# Side-chain swaps in a minibinder against a putative nitroreductase

The target is a putative NAD(P)H nitroreductase from Bacillales. The site is a largely helical stretch rich in leucine, methionine and lysine, together with nearby loop and strand residues.

Target sequence: MTIADTIRSRRSIRSFNARPVSTDLIVELLNDAVWAPNHGMREPWRFILAERAEAKEHVASLMLESVQNMKLMKLMPGKLQQALKNKISRMPAHLIVVMKNEKDHHKQEEDYAAVSCVIQNFQLLAWEQGLGMIWSTMEYIHSPIFCEGLSVKSDERIVGVLHMGYFDKTPKPKSRTSAEQKLTLL

Starting binder, 70 residues: GFHIDLSGMSRKELRKALRKILRELVKHGFMDEDDDLYKYFVDDDLDDIDDDDLKHYIQFFAQIVAFLVN

Folding the sequences together gives this model.
Amino acid sequence: MTIADTIRSRRSIRSFNARPVSTDLIVELLNDAVWAPNHGMREPWRFILAERAEAKEHVASLMLESVQNMKLMKLMPGKLQQALKNKISRMPAHLIVVMKNEKDHHKQEEDYAAVSCVIQNFQLLAWEQGLGMIWSTMEYIHSPIFCEGLSVKSDERIVGVLHMGYFDKTPKPKSRTSAEQKLTLL
Amino acid sequence: GFHIDLSGMSRKELRKALRKILRELVKHGFMDEDDDLYKYFVDDDLDDIDDDDLKHYIQFFAQIVAFLVN
């Protein structure tokens, strides 16, 4: 499979089968993924992996507590709350991608771009192994409850949570606007 | 990412989108029309919620539906 084939075939996967995800495989793919360009060689990323059952339960509990603390979410029905917790705790693995904050706005933007390149490298590498994922940036990842519960420091932020696993069905592709429609030749 | 582009939508369109998303949760058994949260977003005038808040809730509940419904 060519790089172009992988880029075009990759899908966000939200439903996973029960096959466990190897921690060794994730580490191998991350070691390749971190070869993204990054200004100043700051390497502003770090990773937290929840693959063991107790770790996944911990992430699910922190997510639910964080959501319950959001405005109006105390009105959320109990069966919805339990369904969210169950869905997260039953997914095969979560990779929490953390970034070091920079006081300089320009460096912060550069570093966010670098971390995003690492995430996309990781998504493509995983796809070649039949491992699917969704890159979640839901509001709860910024909650002090969630961050402190995962030992994310005040000078850091979570860029995203990658929910990952093997899957049985590939979603249908959605089209892209042709790049020529957004290209200006000078 | 789970993001939906809501730019350019009127308040009426935003409210319609939110109601549709919450009805998906009802359809799949995660909520019912008697729940306080459903009534607040579907039946109320939402005078104290601006368009940015509506976009926030639409995005949030759309992500919840994506998690819970295949």

The binder faces the site with its second and third helices and several loop residues. Each mutant is compared with the incumbent, the best design up to that point. All structures and outcomes are computed, and none is confirmed by experiment.

## H3I+G29P

The bottom line on H3I+G29P is much poorer predicted binding. Both positions lie in binder loops, where His3 has no stable contact and Gly29 only grazes target Lys79. The mutant has no reliable pose. Proline may forbid a backbone shape that glycine allows, but the lost contacts explain little.

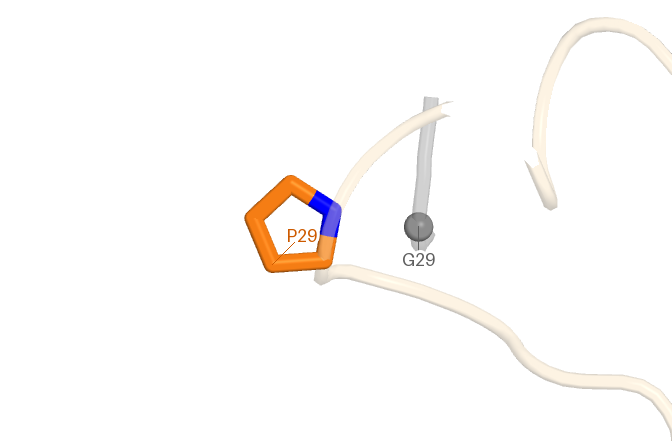
G29P, with no target residue near enough to draw; close-ups show old side chains in gray, new ones in orange and target residues in blue. Throughout, dashed lines are the polar contacts of just the one model drawn; the text goes by what most predictions agree on, which may be fewer bonds.

## A66E+L68E

Predicted affinity for A66E+L68E falls far below the incumbent's. In binder helix 3, Ala66 brushes target Arg14, while Leu68 rests on target Ala83, Leu84 and Lys87. With both glutamates, the model cannot place the binder confidently. A charge against that mostly nonpolar patch is a plausible cost.

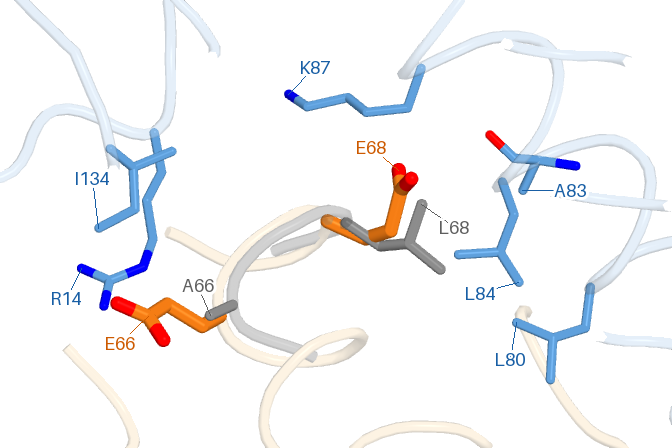
L68E and A66E overlaid on the earlier pose, with target Arg14, Ala83, Leu84 and Lys87.

## F30I+A66R

With F30I+A66R, the complex is predicted to form far less readily. Binder Phe30 covers target Leu80 and Ala83 from a loop, and the mutant yields no dependable pose. Isoleucine may cover them less well, or binder Arg66 may repel target Arg14.

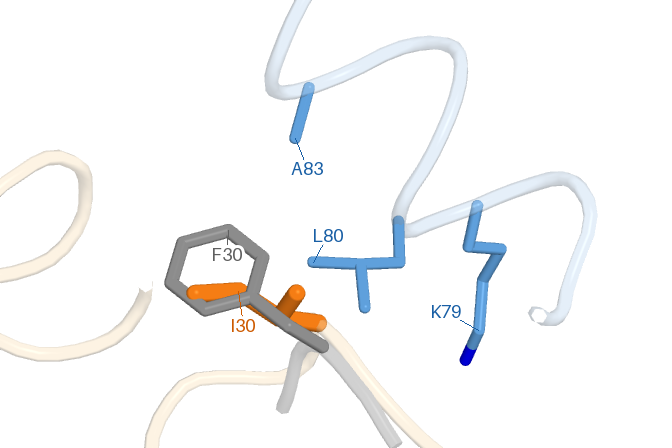
F30I beside target Lys79, Leu80 and Ala83.

## F30Y+L37M

The F30Y+L37M mutant may well bind more tightly than the incumbent, according to the model. Binder Tyr30 keeps the ring against target Leu80 and Ala83. In helix 2, Met37 retains leucine's contacts with target Met73, Leu75 and Met76 and adds Pro77, perhaps because a flexible chain fits this uneven nonpolar surface. Binder Tyr40 also reaches target Leu75, while binder Leu68 leaves target Lys87. Both swaps carry forward.

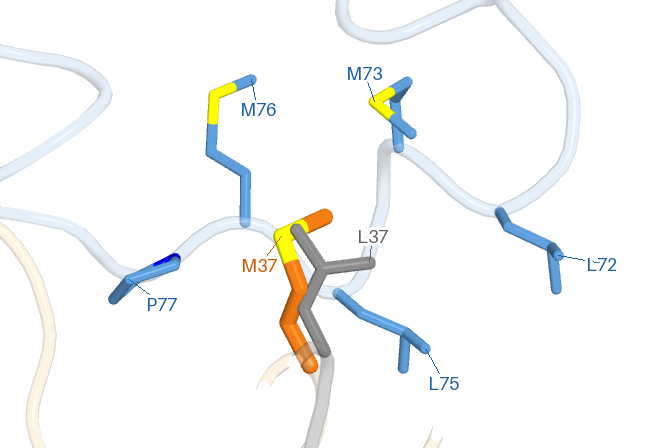
L37M among target Met73, Leu75, Met76 and Pro77.

## M37S+N70V

Relative to the incumbent, M37S+N70V greatly weakens the modelled association. Binder Ser37 hydrogen-bonds to the backbone of target Leu75 but gives up Met73, Met76 and Pro77. At the binder's C-terminus, Val70 loses the backbone hydrogen bond that asparagine makes to target Ser15. Serine's new bond seems a poor exchange for broad nonpolar packing.

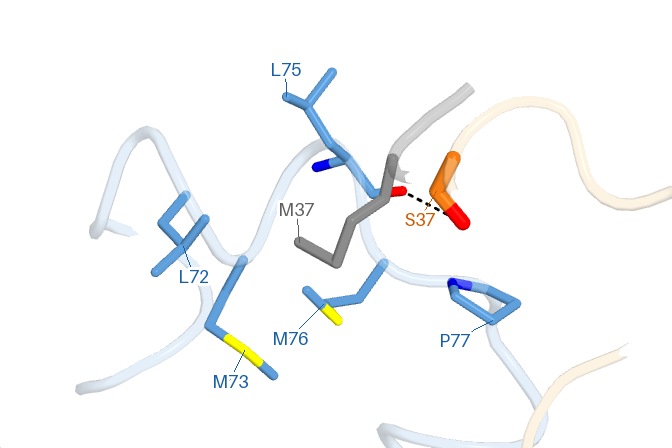
M37S with target Met73, Leu75, Met76 and Pro77.

## D35I+Q63L

For D35I+Q63L, the prediction is much poorer binding. Binder Asp35, in a loop, lies against target Pro77, and Gln63 in helix 3 against target Met138. No credible pose remains. Both partners are nonpolar, so these contacts do not explain why greasier side chains fail.

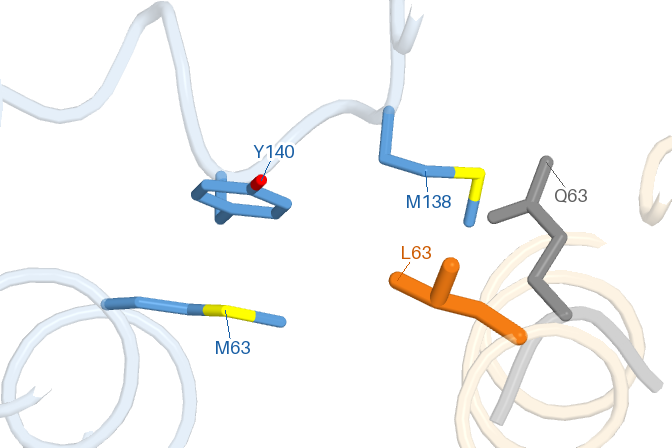
Q63L near target Met63, Met138 and Tyr140.

## D35F+A66N

Computed affinity for D35F+A66N declines steeply from the incumbent's. Binder Phe35 leaves target Pro77 and only skims Leu75, while Asn66, like alanine, hardly meets target Arg14. Binder Met37 loses target Met73 and Met76, suggesting that the mutant unsettles the start of helix 2.

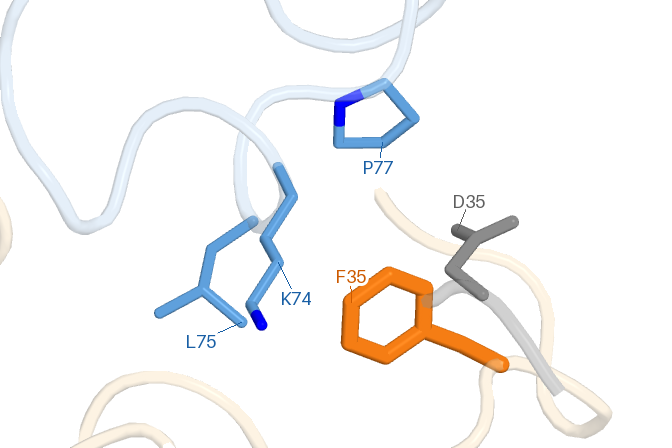
D35F beside target Lys74, Leu75 and Pro77.

## F60V+A66D

Upon F60V+A66D, the complex is expected to form more readily. Binder Asp66 turns a glancing contact with target Arg14 into a salt bridge. In the same helix, Val60 keeps target Met70 but drops phenylalanine's contacts with Val67 and Met73. Binder His56 gains target Met70 and binder Tyr57 gains target Lys71, though binder Gly1 loses its backbone bond to target Trp135. The charge pair may help, as may closer seating of the helix, but neither swap is isolated. Both carry forward.

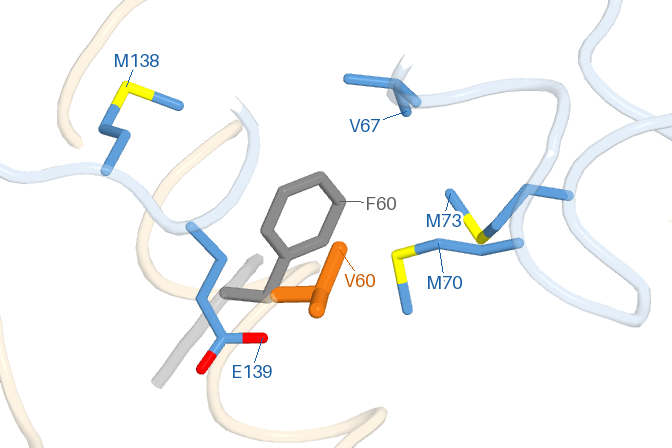
F60V with target Val67, Met70, Met73, Met138 and Glu139.

## Y30W+D36N

The model suggests that Y30W+D36N binds less tightly than the incumbent. Binder Trp30 preserves tyrosine's packing on target Leu80 and Ala83 and its backbone bond to Leu80. Asn36 in helix 2, like aspartate, scarcely touches target Leu75. Helix 3 trades some contacts for others, leaving no clear cause for the decline.

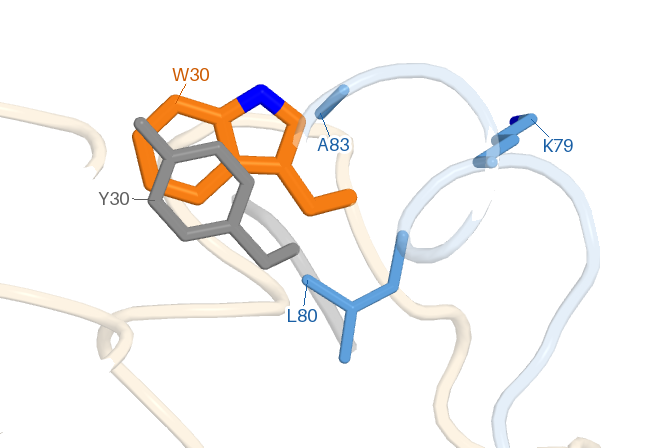
Y30W against target Lys79, Leu80 and Ala83.

## M31Y+Q63L

Against the incumbent, M31Y+Q63L sharply weakens the predicted association. Binder loop residue Met31 sits on target Pro77, and Gln63 now hydrogen-bonds to the backbone of target Glu139 besides touching Met138. The mutant cannot be placed with confidence. Leucine's side chain cannot make that bond, which may explain why both Q63L mutants fail, although Tyr31 could also crowd its loop.

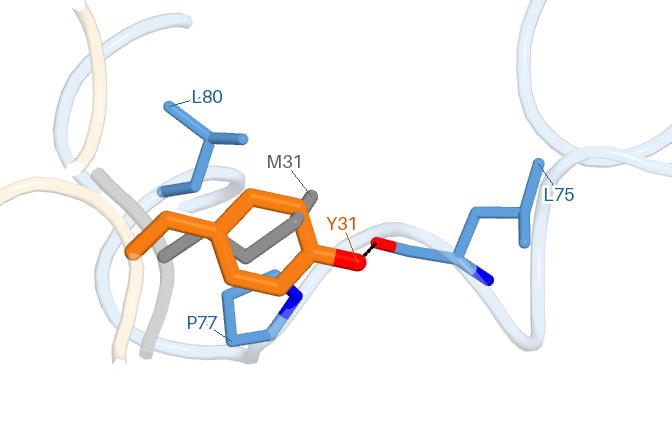
M31Y near target Leu75, Pro77 and Leu80.

## D32K+F67L

The net result of D32K+F67L is essentially unchanged predicted binding, and the incumbent stays. Reversing the charge at binder loop position 32 removes a salt bridge with target Lys79. In helix 3, Leu67 keeps target Lys87 and Ile88 but loses phenylalanine's contacts with Leu84 and Met138, while binder Ile64 picks up target Leu84. The bridge may matter little, or the leucine may offset its loss.

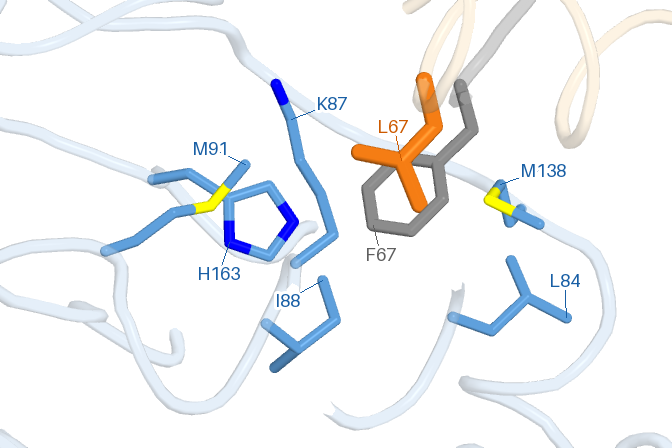
F67L among target Leu84, Lys87, Ile88 and Met138.

## I64A+D66Y

Modelled affinity for I64A+D66Y drops far below the incumbent's, and no trustworthy pose emerges. Binder Ile64 in helix 3 lightly touches target Val67, Met73, Leu80, Leu84 and Met138, so alanine could leave a hollow in a nonpolar region. Binder Tyr66 also lacks the charge to pair with target Arg14.

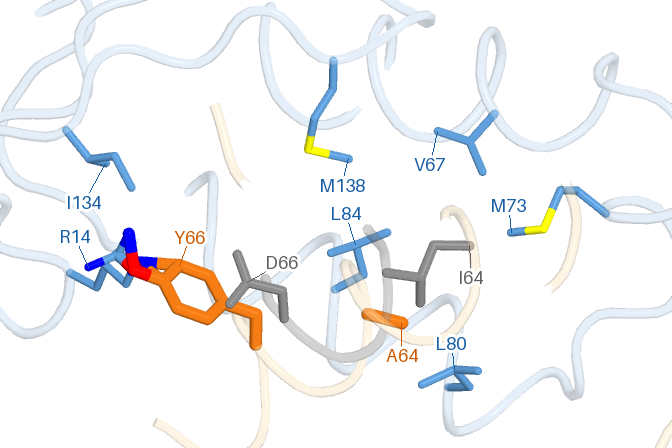
D66Y and I64A with target Arg14, Val67, Met73, Leu80, Leu84 and Met138.

## Y40H+F61W

With Y40H+F61W, the modelled complex forms much less readily. In binder helix 2, Tyr40 covers target Leu72 and Leu75, whereas histidine only grazes Leu72. In helix 3, Trp61 keeps target Met73 and adds Leu80, but binder Leu25 loses that same leucine. The larger ring may simply displace an existing contact while histidine leaves a gap.

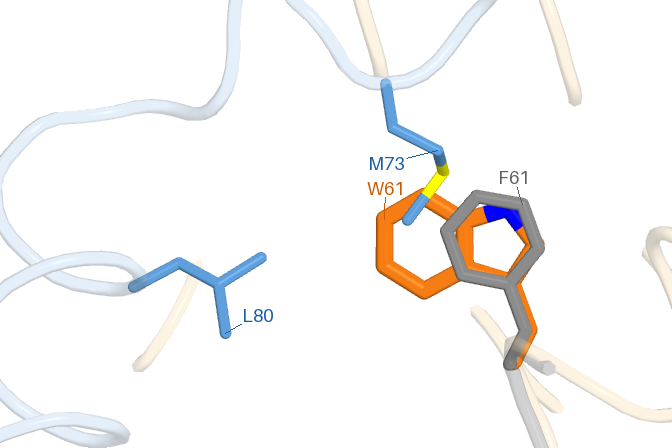
F61W beside target Met73 and Leu80.

## D66E+L68Q

The D66E+L68Q mutant is expected to bind far less tightly than the incumbent. Binder Asp66 pairs with target Arg14 and Leu68 lies on target Ala83 and Leu84, but the mutant has no settled pose. Glutamate keeps the charge, so polar Gln68 is the likelier cause. The longer acid is not cleared, however, since it appears only alongside a swap at position 68.

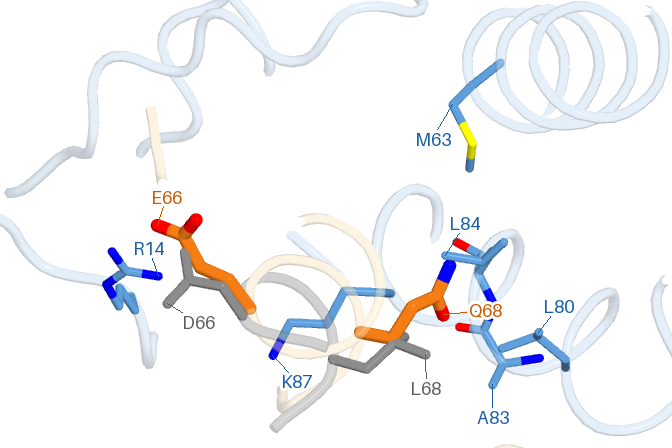
L68Q and D66E overlaid on the earlier pose, with target Arg14, Leu80, Ala83, Leu84 and Lys87.

## Y30R+D32E

Compared with the incumbent, Y30R+D32E greatly weakens the computed association, leaving the binder's position uncertain. Binder Glu32 could in principle still pair with target Lys79. Binder Arg30, however, replaces the ring on target Leu80 and Ala83 with a positive charge near that lysine, making it the more probable cause.

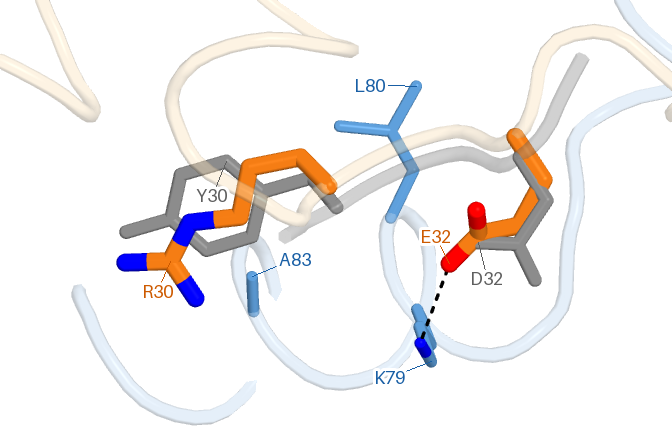
Y30R and D32E beside target Lys79, Leu80 and Ala83.

## F41D+I49H

The verdict on F41D+I49H is much poorer predicted binding. Binder Phe41 in helix 2 and Ile49 in a loop both touch target Leu72. His49 keeps that contact, but Asp41 does not, as might be expected of a short acid facing leucine. New contacts form with target Lys71 and Leu75, while the binder loses its Asp32 salt bridge and the packing of its Met37 on target Met73.

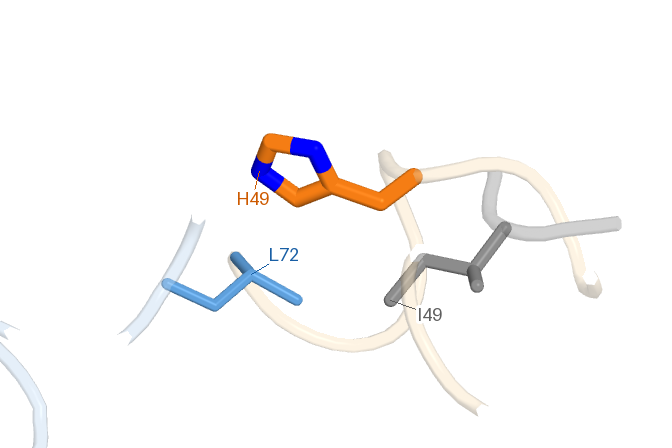
I49H beside target Leu72.

## Y40K+F67L

Predicted affinity for Y40K+F67L improves on the incumbent's. Binder Lys40 keeps tyrosine's contacts with target Leu72 and Leu75, presumably through its long hydrocarbon stem. Binder Leu67 holds target Lys87, Ile88 and Met138 and cedes Leu84 to binder Ile64. The hydrogen bond from binder Tyr57 shifts from the backbone of target Lys71 to that of Leu72. F67L is neutral when paired with D32K, so its share of this gain is unresolved. Both swaps carry forward.

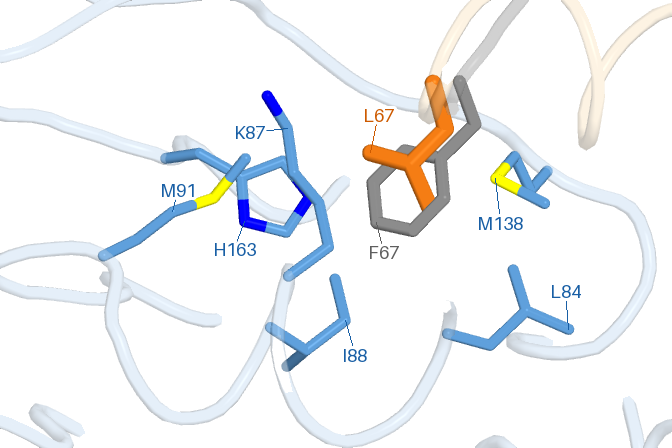
F67L among target Leu84, Lys87, Ile88, Met91 and Met138.

## L67F+L68Y

Upon L67F+L68Y, the complex is predicted to form far less readily. The incumbent's two leucines cover target Ala83, Leu84, Lys87, Ile88 and Met138, and the mutant has no reliable pose. Earlier incumbents accommodate binder Phe67, so Tyr68 is the stronger suspect, perhaps being too bulky against the target helix.

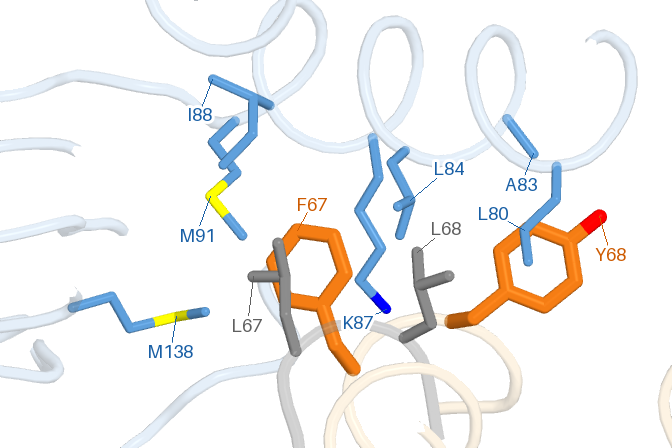
L67F and L68Y with target Ala83, Leu84, Lys87, Ile88 and Met138.

## The best design

The best design carries F30Y+L37M+Y40K+F60V+A66D+F67L. It is predicted to bind far better than the starting binder, and its interface is modelled with confidence.

Final sequence: GFHIDLSGMSRKELRKALRKILRELVKHGYMDEDDDMYKKFVDDDLDDIDDDDLKHYIQVFAQIVDLLVN

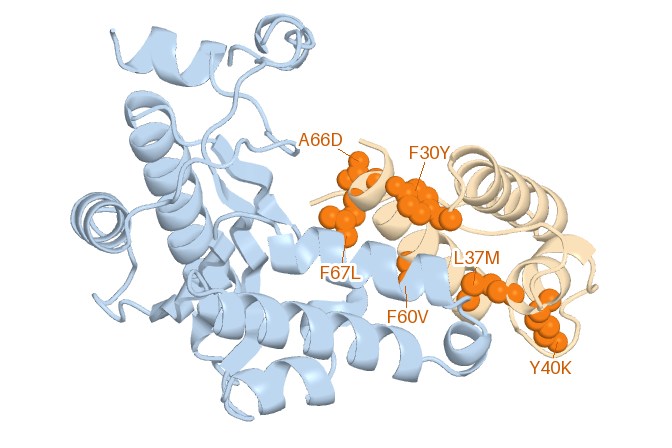
The final complex, with the target in pale blue, the binder in pale orange and side chains that differ from the start as orange spheres.

## What the target wants

The predictions favor broad nonpolar coverage with a few well-placed polar groups. Because every mutant combines swaps, preferences at single positions are inferences.

Around target Leu72 to Pro77, they favor methionine at binder position 37, a side chain at 40 long enough to span both target leucines, and phenylalanine at 41, supported by binder Tyr57 and Phe61. Along target Leu80 to Ile88, they favor tyrosine or phenylalanine at binder position 30 and mid-sized aliphatic residues at 64, 67 and 68. Valine suffices at binder position 60, against target Met70.

The favored polar contacts join binder Asp66 to target Arg14 and binder Gln63 to the backbone of target Glu139. The salt bridge between binder Asp32 and target Lys79 appears more negotiable.

The predictions disfavor short polar residues at binder positions 37 and 41, nonaromatic residues at 30, hydrophobic replacements for Asp35 or Gln63, and charged, polar or bulky replacements for Leu68. Extra bulk is no dependable gain, since both tryptophan mutants are predicted to bind less well despite keeping their local contacts.